Reshaping a nanobody against DinB

The starting design is a 118-residue nanobody that sits against a largely helical surface of its target, the damage-inducible protein DinB from Planctomycetota. All structures and outcomes here come from computation, and none has been checked by experiment.

Target sequence: MDSITLIRETHCWMRWLTGRTLDAASALPDADFRREFPIGSGSVHGTLTHLLGAERIWMNAIHGNATAVMASTEEFPSIDSIRNGWPVIRGAWDTYLSQLTDDECSRVIMRVRDGKEVRQLVRDIVVQLPTHALYHNAQMSFMFRQMGHSLPDSSWILWRREQLAQTK

Starting nanobody: QVKLEESGGGLVQAGGSLRLSCAASGRTSSIILTGWFRQTPGKERELVAAISSRGGGTHYADSVKGRFTISRDNAKSTVYLQMNSLKPEDTAVYYCAALLKKNMKAYWGPGTQVTVSS

The two are predicted to dock like this:
């Protein structure tokens, strides 16, 4: 499996992982969805909004858009608003990844943070998204557990097992 | 400042074809991606196909690969969805959505009904 194929598969895994978390979040009472914890982006609401926002911010970076604004919970006030807003952003990612090449992976994105130039490779951005999603999914798993709920196991190895079973 | 209008929906028999059009007006040069989505009663909108304004990138849902084709006419600011070999399962309201460069927010059309009869 070449690196670009692996990258595409990790994004498929990320979609499966976050989709299962979205389903679980949709089943929460609204108060639990918004409940604040001393971790991550504060709540399941805030953390899902942050995940959507990260996908949008990095797509902006890929397109050279310096004026991009991080998603906020005011912009996405409900689980329905998140579920309705996320698919078009993911469509942009799917379209981009379908055309991804080794040359594009080596492209340097120049950004300014706190007055300093920051250099980031496209390859690192496309790897950042699924690893970032898993990181925050673990934080949401903590939140769910504190509220007496649970998230399904959405690990990479479980997803791979299911994919291999389907190809037989 | 982008307005989208879908057209081309209707009733068609299984195995038939339709072509949907999404005409964009306003600040159309700011569009970075246009997508077609569909929704059946009781379900959420799902991505059907998407096309970027740059690089020629396209993406299709697995359920429509090989049957549907998305394309763009930049002179008309219009995105098309050619739907061939239609199945009753393709019956849905089809929505066009655009993602704009400046704000990266989705702008949606009002939708067009596609009904595929057996």
């Amino acid at each position: 499996m070449d690196s670009i194929t692996l990258i595409r598969e990790t994004h498929c895994w990320m979609r499966w992982l976050t989709g299962r978390t979205l389903d679980a979040a949709s089943a929460l009472p609204d108060a639990d969805f918004r409940r604040e914890f001393p971790i991550g982006s504060g709540s399941v609401h805030g953390t899902l909004t942050h995940l959507l926002g990260a996908e949008r911010i990095w797509m902006n970076a890929i397109h050279g858009n310096a004026t991009a604004v991080m998603a906020s919970t005011e912009e996405f006030p409900s689980i329905d608003s998140i579920r309705n807003g996320w698919p078009v952003i993911r469509g942009a990612w799917d379209t981009y990844l379908s055309q991804l090449t080794d040359d594009e992976c080596s492209r340097v994105i120049m950004r300014v943070r706190d007055g300093k130039e920051v250099r980031q490779l496209v390859r690192d951005i496309v790897v950042q998204l699924p690893t970032h999603a898993l990181y925050h999914n673990a934080q949401m798993s903590f939140m769910f557990r504190q509220m007496g709920h649970s998230l399904p196991d959405s690990s990479w190895i479980l997803w791979r097992r299911e994919q291999l079973a389907q190809t037989k | 400042q982008v307005k989208l209008e879908e057209s081309g929906g209707g009733l068609v028999q299984a195995g038939g074809s339709l072509r949907l059009s999404c005409a964009a007006s306003g600040r159309t040069s700011s569009i970075i991606l246009t997508g077609w989505f569909r929704q059946t009663p009781g379900k959420e909108r799902e991505l059907v196909a998407a096309i970027s304004s740059r690089g020629g990138g396209t993406h299709y849902a697995d359920s429509v690969k090989g049957r549907f084709t998305i394309s763009r006419d930049n002179a008309k600011s219009t995105v098309y969805l050619q739907m061939n070999s239609l199945k009753p399962e393709d019956t849905a309201v089809y929505y066009c959505a655009a993602l704009l460069k400046k704000n990266m927010k989705a702008y949606w059309g009002p939708g067009t009904q596609v009904t595929v009869s057996s």

Residues are numbered sequentially along each chain, without an antibody numbering scheme. The binder's F37, L99 and A106 gather around target V88, while its L33 lies over target G91, A92 and T95. Of the three binding loops, CDR1 also reaches target H63, CDR2 meets target D94 and S98, and CDR3 extends to target R56, M59, N60 and N65. Framework residue E44 forms a salt bridge with target R83. Each round makes one substitution in the running best, and only improvements are carried forward.

Binder G57, in CDR2, only grazes target T95, S98 and Q99. What does G57Q do?

Prediction: The design ranks about the same. The glutamine rests against target Q99, while binder H59 gains contact with target T95 and loses its hydrogen bond to D94. These changes may cancel out.

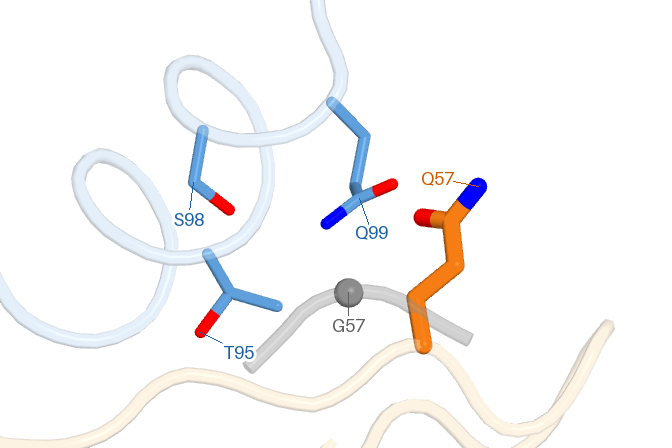
G57Q beside target T95, S98 and Q99, with the old side chain in gray, the new one in orange and target residues in blue. The close-ups each come from a single predicted structure, whose polar contacts are dashed; a bond that most other predictions lack is treated as absent in the text.

In CDR1, L33 covers target G91, A92 and T95. How does L33F fare?

Prediction: It ranks better and becomes the running best. The ring keeps target G91 and A92 and trades T95 for V88, which binder A97 now also touches. Binder H59 shifts as in the previous round. Glycine and alanine leave a shallow patch on the target helix, which probably suits a broad, flat ring.

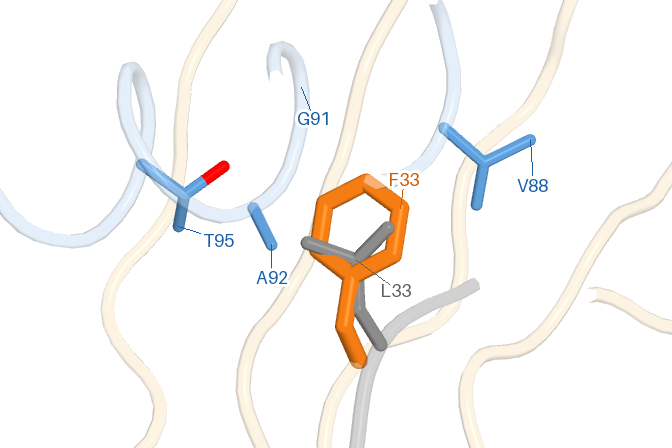
L33F with target V88, G91, A92 and T95.

With F33 lying on target V88, G91 and A92, what follows from F33P?

Prediction: Binding is predicted to weaken. Proline makes no lasting contact with the target. New contacts elsewhere, including binder T34 with target V88 and binder S52 with target T95, apparently cannot replace the ring.

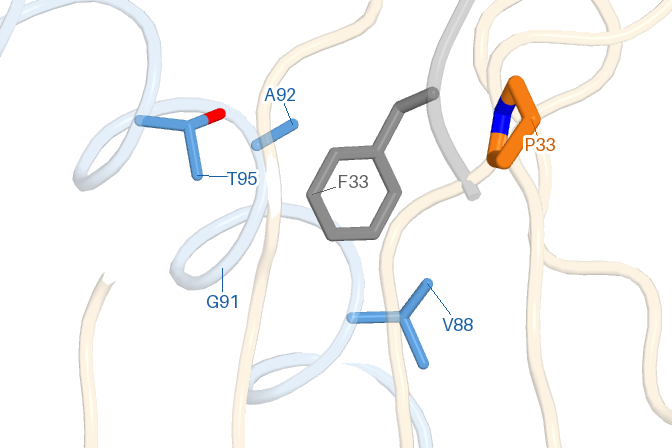
F33P with target V88, G91, A92 and T95.

Binder A97 touches target V88 from the base of CDR3. What about A97P?

Prediction: This is a poorer predicted binder. Proline still meets V88, but binder L99 loses target I89 and binder H59 loses target T95. Its constrained backbone may displace the surrounding residues.

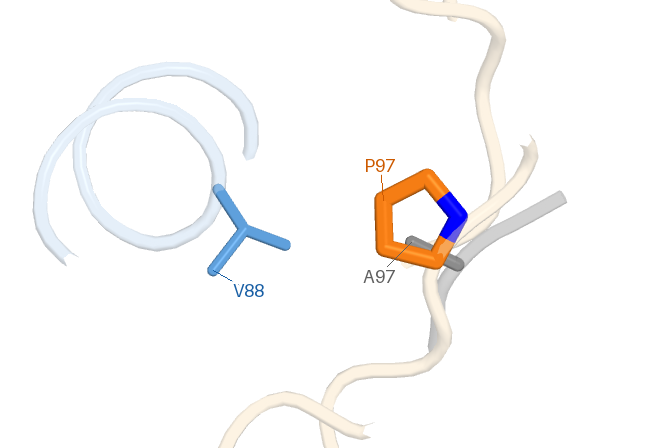
A97P with target V88.

In CDR2, R54 sits near another positive charge, target R107. Does reversing the charge with R54E matter?

Prediction: The ranking hardly moves. The like-charge pairing is gone, but the glutamate only brushes target H63, suggesting that this position contributes little either way.

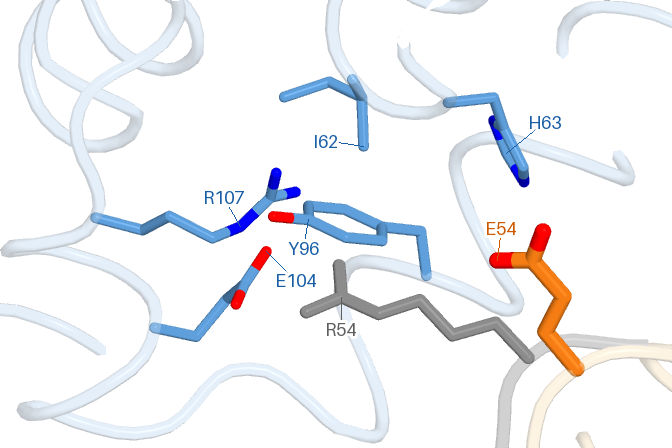
R54E with target I62, H63, Y96, E104 and R107.

Binder M104, in CDR3, nestles against target R56, M59 and N60. How does M104R compare?

Prediction: It ranks far worse, and the binder cannot be placed reliably. One plausible reason is that arginine replaces a flexible nonpolar chain with a positive charge close to target R56.

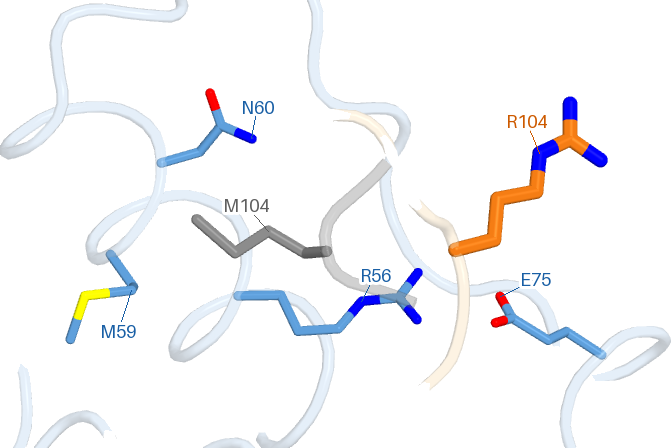
M104R overlaid on the earlier design's pose, with target R56, M59, N60 and E75.

Back at binder A97, whose methyl group meets target V88, what does A97K bring?

Prediction: It is expected to reduce affinity sharply. No dependable binding arrangement emerges. Taken with the proline result, this suggests a tight nonpolar site that needs a small residue and an undisturbed backbone.

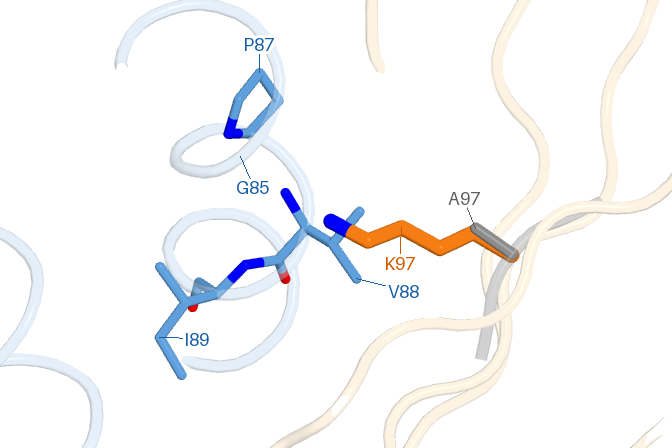
A97K overlaid on the earlier design's pose, with target G85, P87, V88 and I89.

In CDR3, L99 presses against target V88 and I89. What happens with L99F?

Prediction: The variant is a much poorer predicted binder, with an uncertain position on the target. Phenylalanine is also hydrophobic, so its greater bulk and rigid shape are the likely obstacles.

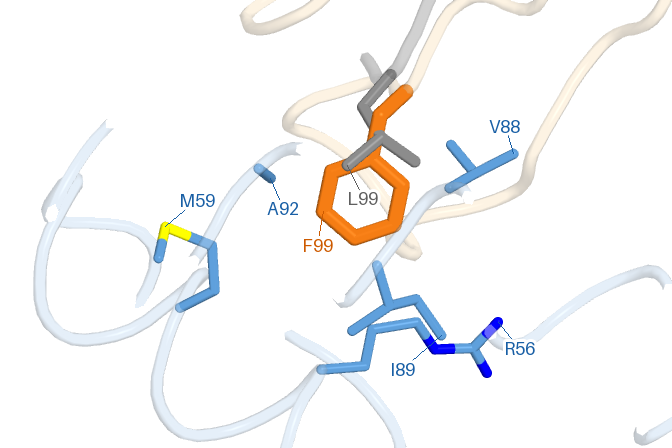
L99F with target R56, M59, V88, I89 and A92.

Further along CDR3, K102 makes only glancing contact with target N60, N65 and T67. What is the effect of K102E?

Prediction: The design ranks far better, and the running best now carries L33F/K102E. The backbone of E102 hydrogen-bonds to target T67 and to the backbone of target A68. Since these bonds use the main chain, glutamate probably acts indirectly, perhaps easing repulsion within the lysine-rich CDR3 so that it settles against the target loop.

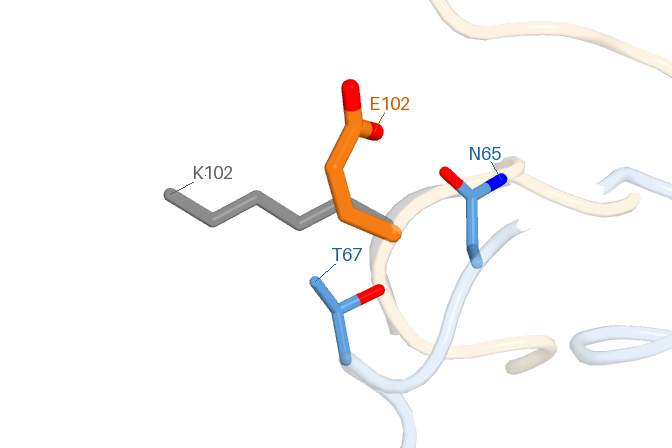
K102E with target N65 and T67.

Binder F33 still covers target V88, G91 and A92. With E102 present, how does the reversion F33L rank?

Prediction: It ranks far worse. Leucine returns to target G91, A92 and T95, and both it and binder A97 lose target V88. Several hydrogen bonds appear elsewhere, yet the ring's packing seems to matter more.

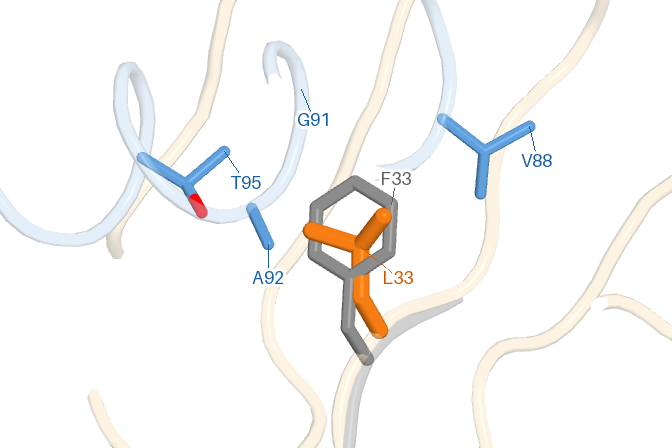
F33L with target V88, G91, A92 and T95.

In CDR3, N103 lies just within reach of target R56 and A68. Does N103T make a difference?

Prediction: Expected affinity is essentially unchanged. Threonine skims the same residues, so neither polar side chain appears to contribute much.

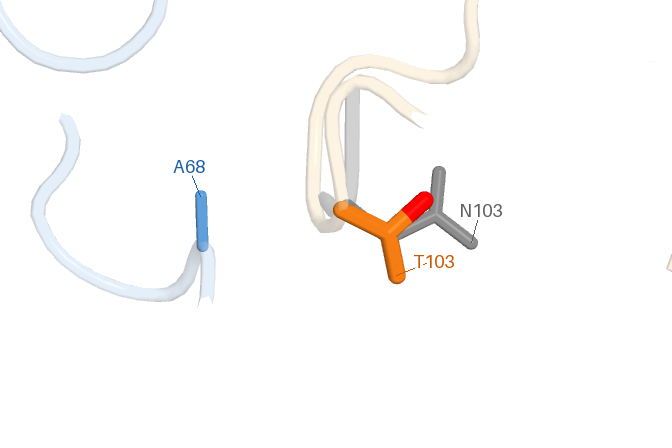
N103T with target A68.

Binder L99 contacts target V88 and I89. What comes of swapping it for its isomer with L99I?

Prediction: The substitution is predicted to weaken binding. Both contacts remain, and binder E44 adds packing against target R83, so the contacts do not explain the drop. Alongside L99F, it suggests that leucine's particular shape matters.

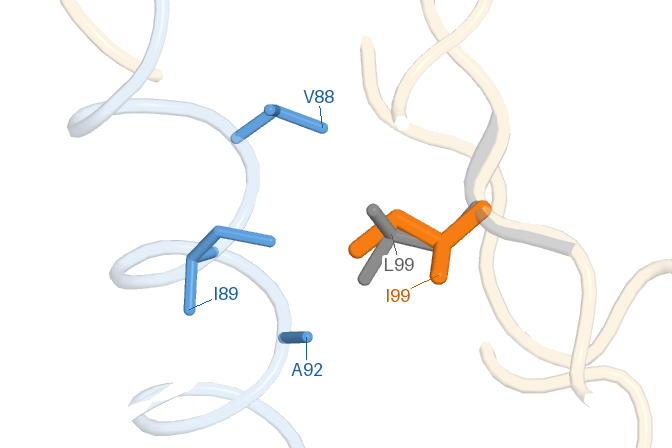
L99I with target V88, I89 and A92.

What if F33R puts arginine where the binder's ring meets target V88, G91 and A92?

Prediction: A large loss of affinity is expected, and the complex has no trustworthy arrangement. This nonpolar patch probably offers nothing to compensate for burying a charge.

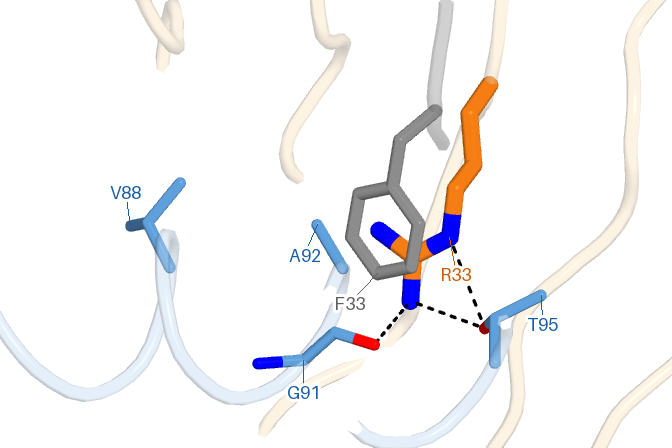
F33R with target V88, G91, A92 and T95.

Binder G57 now makes faint contact with target T95 and Q99. How does G57A do?

Prediction: It ranks about level with the running best. Alanine leans on target Q99 as glutamine did, which suggests that this contact is worth little.

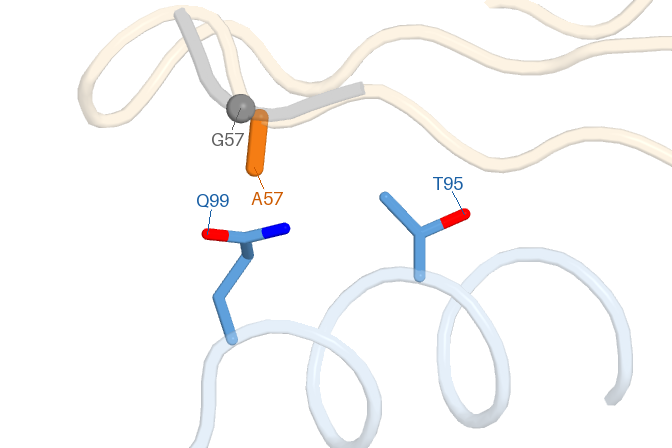
G57A with target T95 and Q99.

Near the end of CDR3, A106 sits against target V88. What does the longer side chain of A106L do?

Prediction: The design ranks far worse and finds no well-defined placement. Leucine preserves the nonpolar character, so the likely problem is a lack of room beside V88.

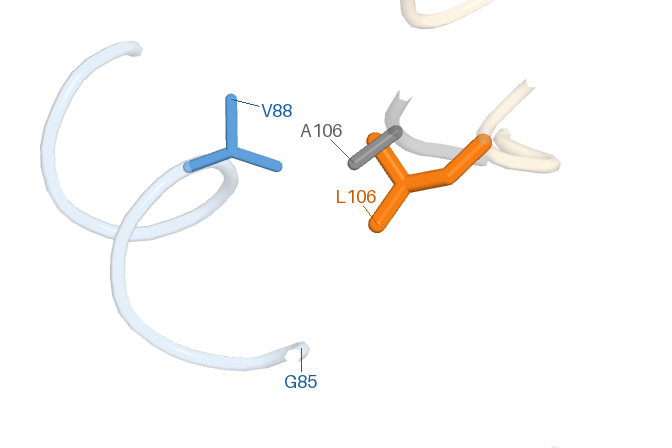
A106L with target G85 and V88.

In CDR1, I32 rests on target H63. Where does I32P leave the design?

Prediction: It becomes a poorer predicted binder. Proline scarcely reaches H63, which binder M104 now contacts. The hydrogen bonds of CDR3 also rearrange, with E102 losing those to target T67 and A68. Isoleucine may help position both loops.

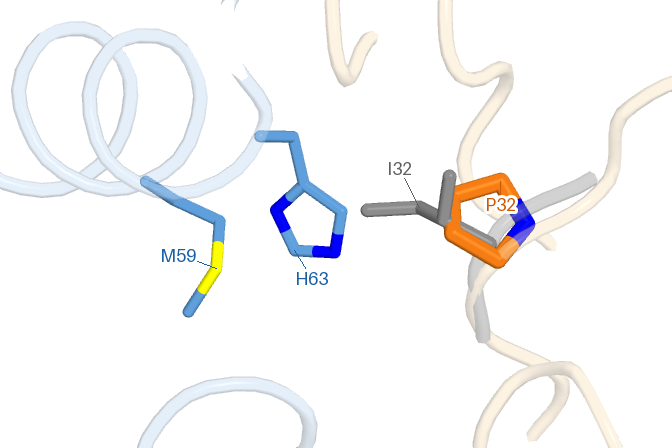
I32P with target M59 and H63.

Binder E102 bonds through its backbone to target T67 and A68. What happens when E102G removes the side chain?

Prediction: Affinity is expected to fall. The glycine backbone bonds to target N60 instead, and binder K101 moves from target N60 to H63. The side chain thus seems to influence the loop's shape, with flexible glycine allowing a less favorable one.

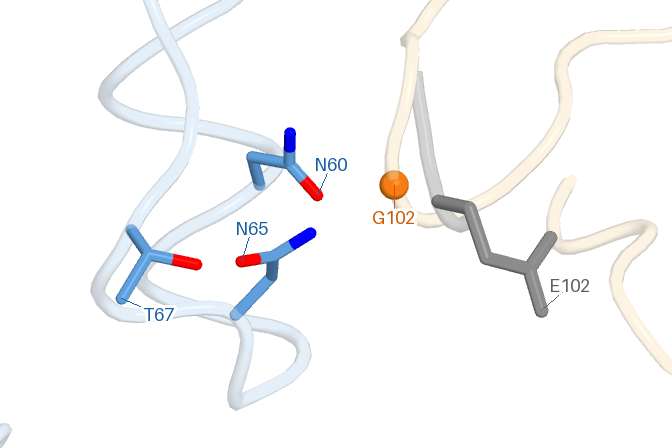
E102G with target N60, N65 and T67.

Binder F33 spans target V88, G91 and A92. How does a branched side chain compare, in F33I?

Prediction: It ranks far worse. Isoleucine touches only target A92 and T95, and among several hydrogen-bond changes, binder E102 loses its bond to target T67. As with leucine, hydrophobicity alone seems insufficient without the ring's reach to target V88.

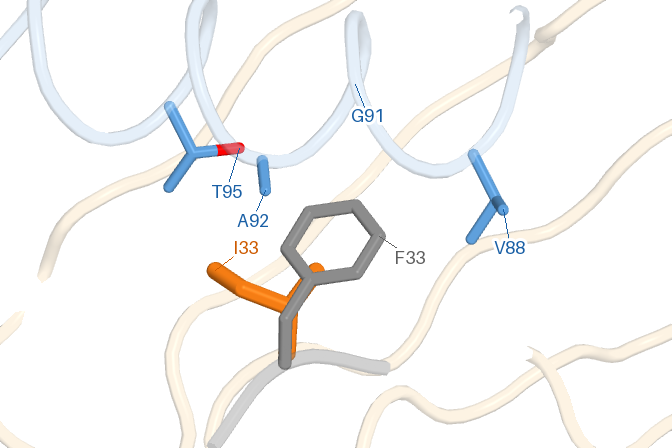
F33I with target V88, G91, A92 and T95.

The best design overall is L33F/K102E, which ranks far better than the start and has a confidently predicted interface.

Final nanobody: QVKLEESGGGLVQAGGSLRLSCAASGRTSSIIFTGWFRQTPGKERELVAAISSRGGGTHYADSVKGRFTISRDNAKSTVYLQMNSLKPEDTAVYYCAALLKENMKAYWGPGTQVTVSS

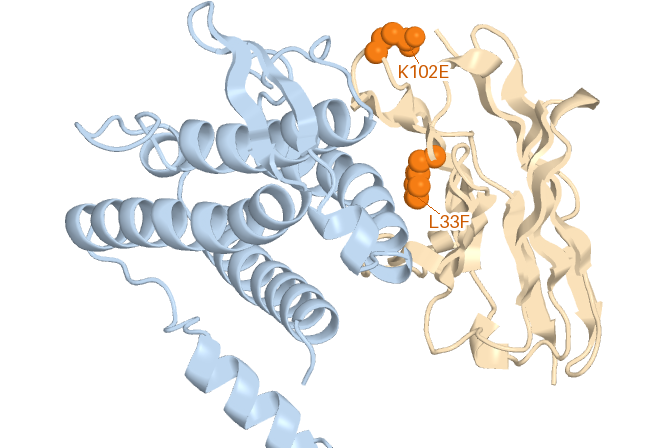
The whole final complex, with the target in pale blue, the binder in pale orange and the L33F/K102E side chains as orange spheres.

The predictions favor a closely fitted nonpolar cluster around target V88. On the binder, that means phenylalanine at 33 to span target V88, G91 and A92, leucine at 99 against target V88 and I89, and small alanines at 97 and 106. Framework F37 and W108 complete the cluster, though neither is varied here.

At the neighboring patch, they favor binder I32 against target H63, the uncharged binder M104 against target R56, M59, N60 and A68, and glutamate at binder position 102, whose backbone bonds to target T67 and A68. Binder positions 54, 57 and 103 tolerate the substitutions tried without benefiting. The binder changes predicted to be worth avoiding are positive charge at 33, 97, 102 or 104, extra bulk at 99 or 106, isoleucine at 99, proline at 32, 33 or 97, glycine at 102, and loss of the aromatic ring at 33.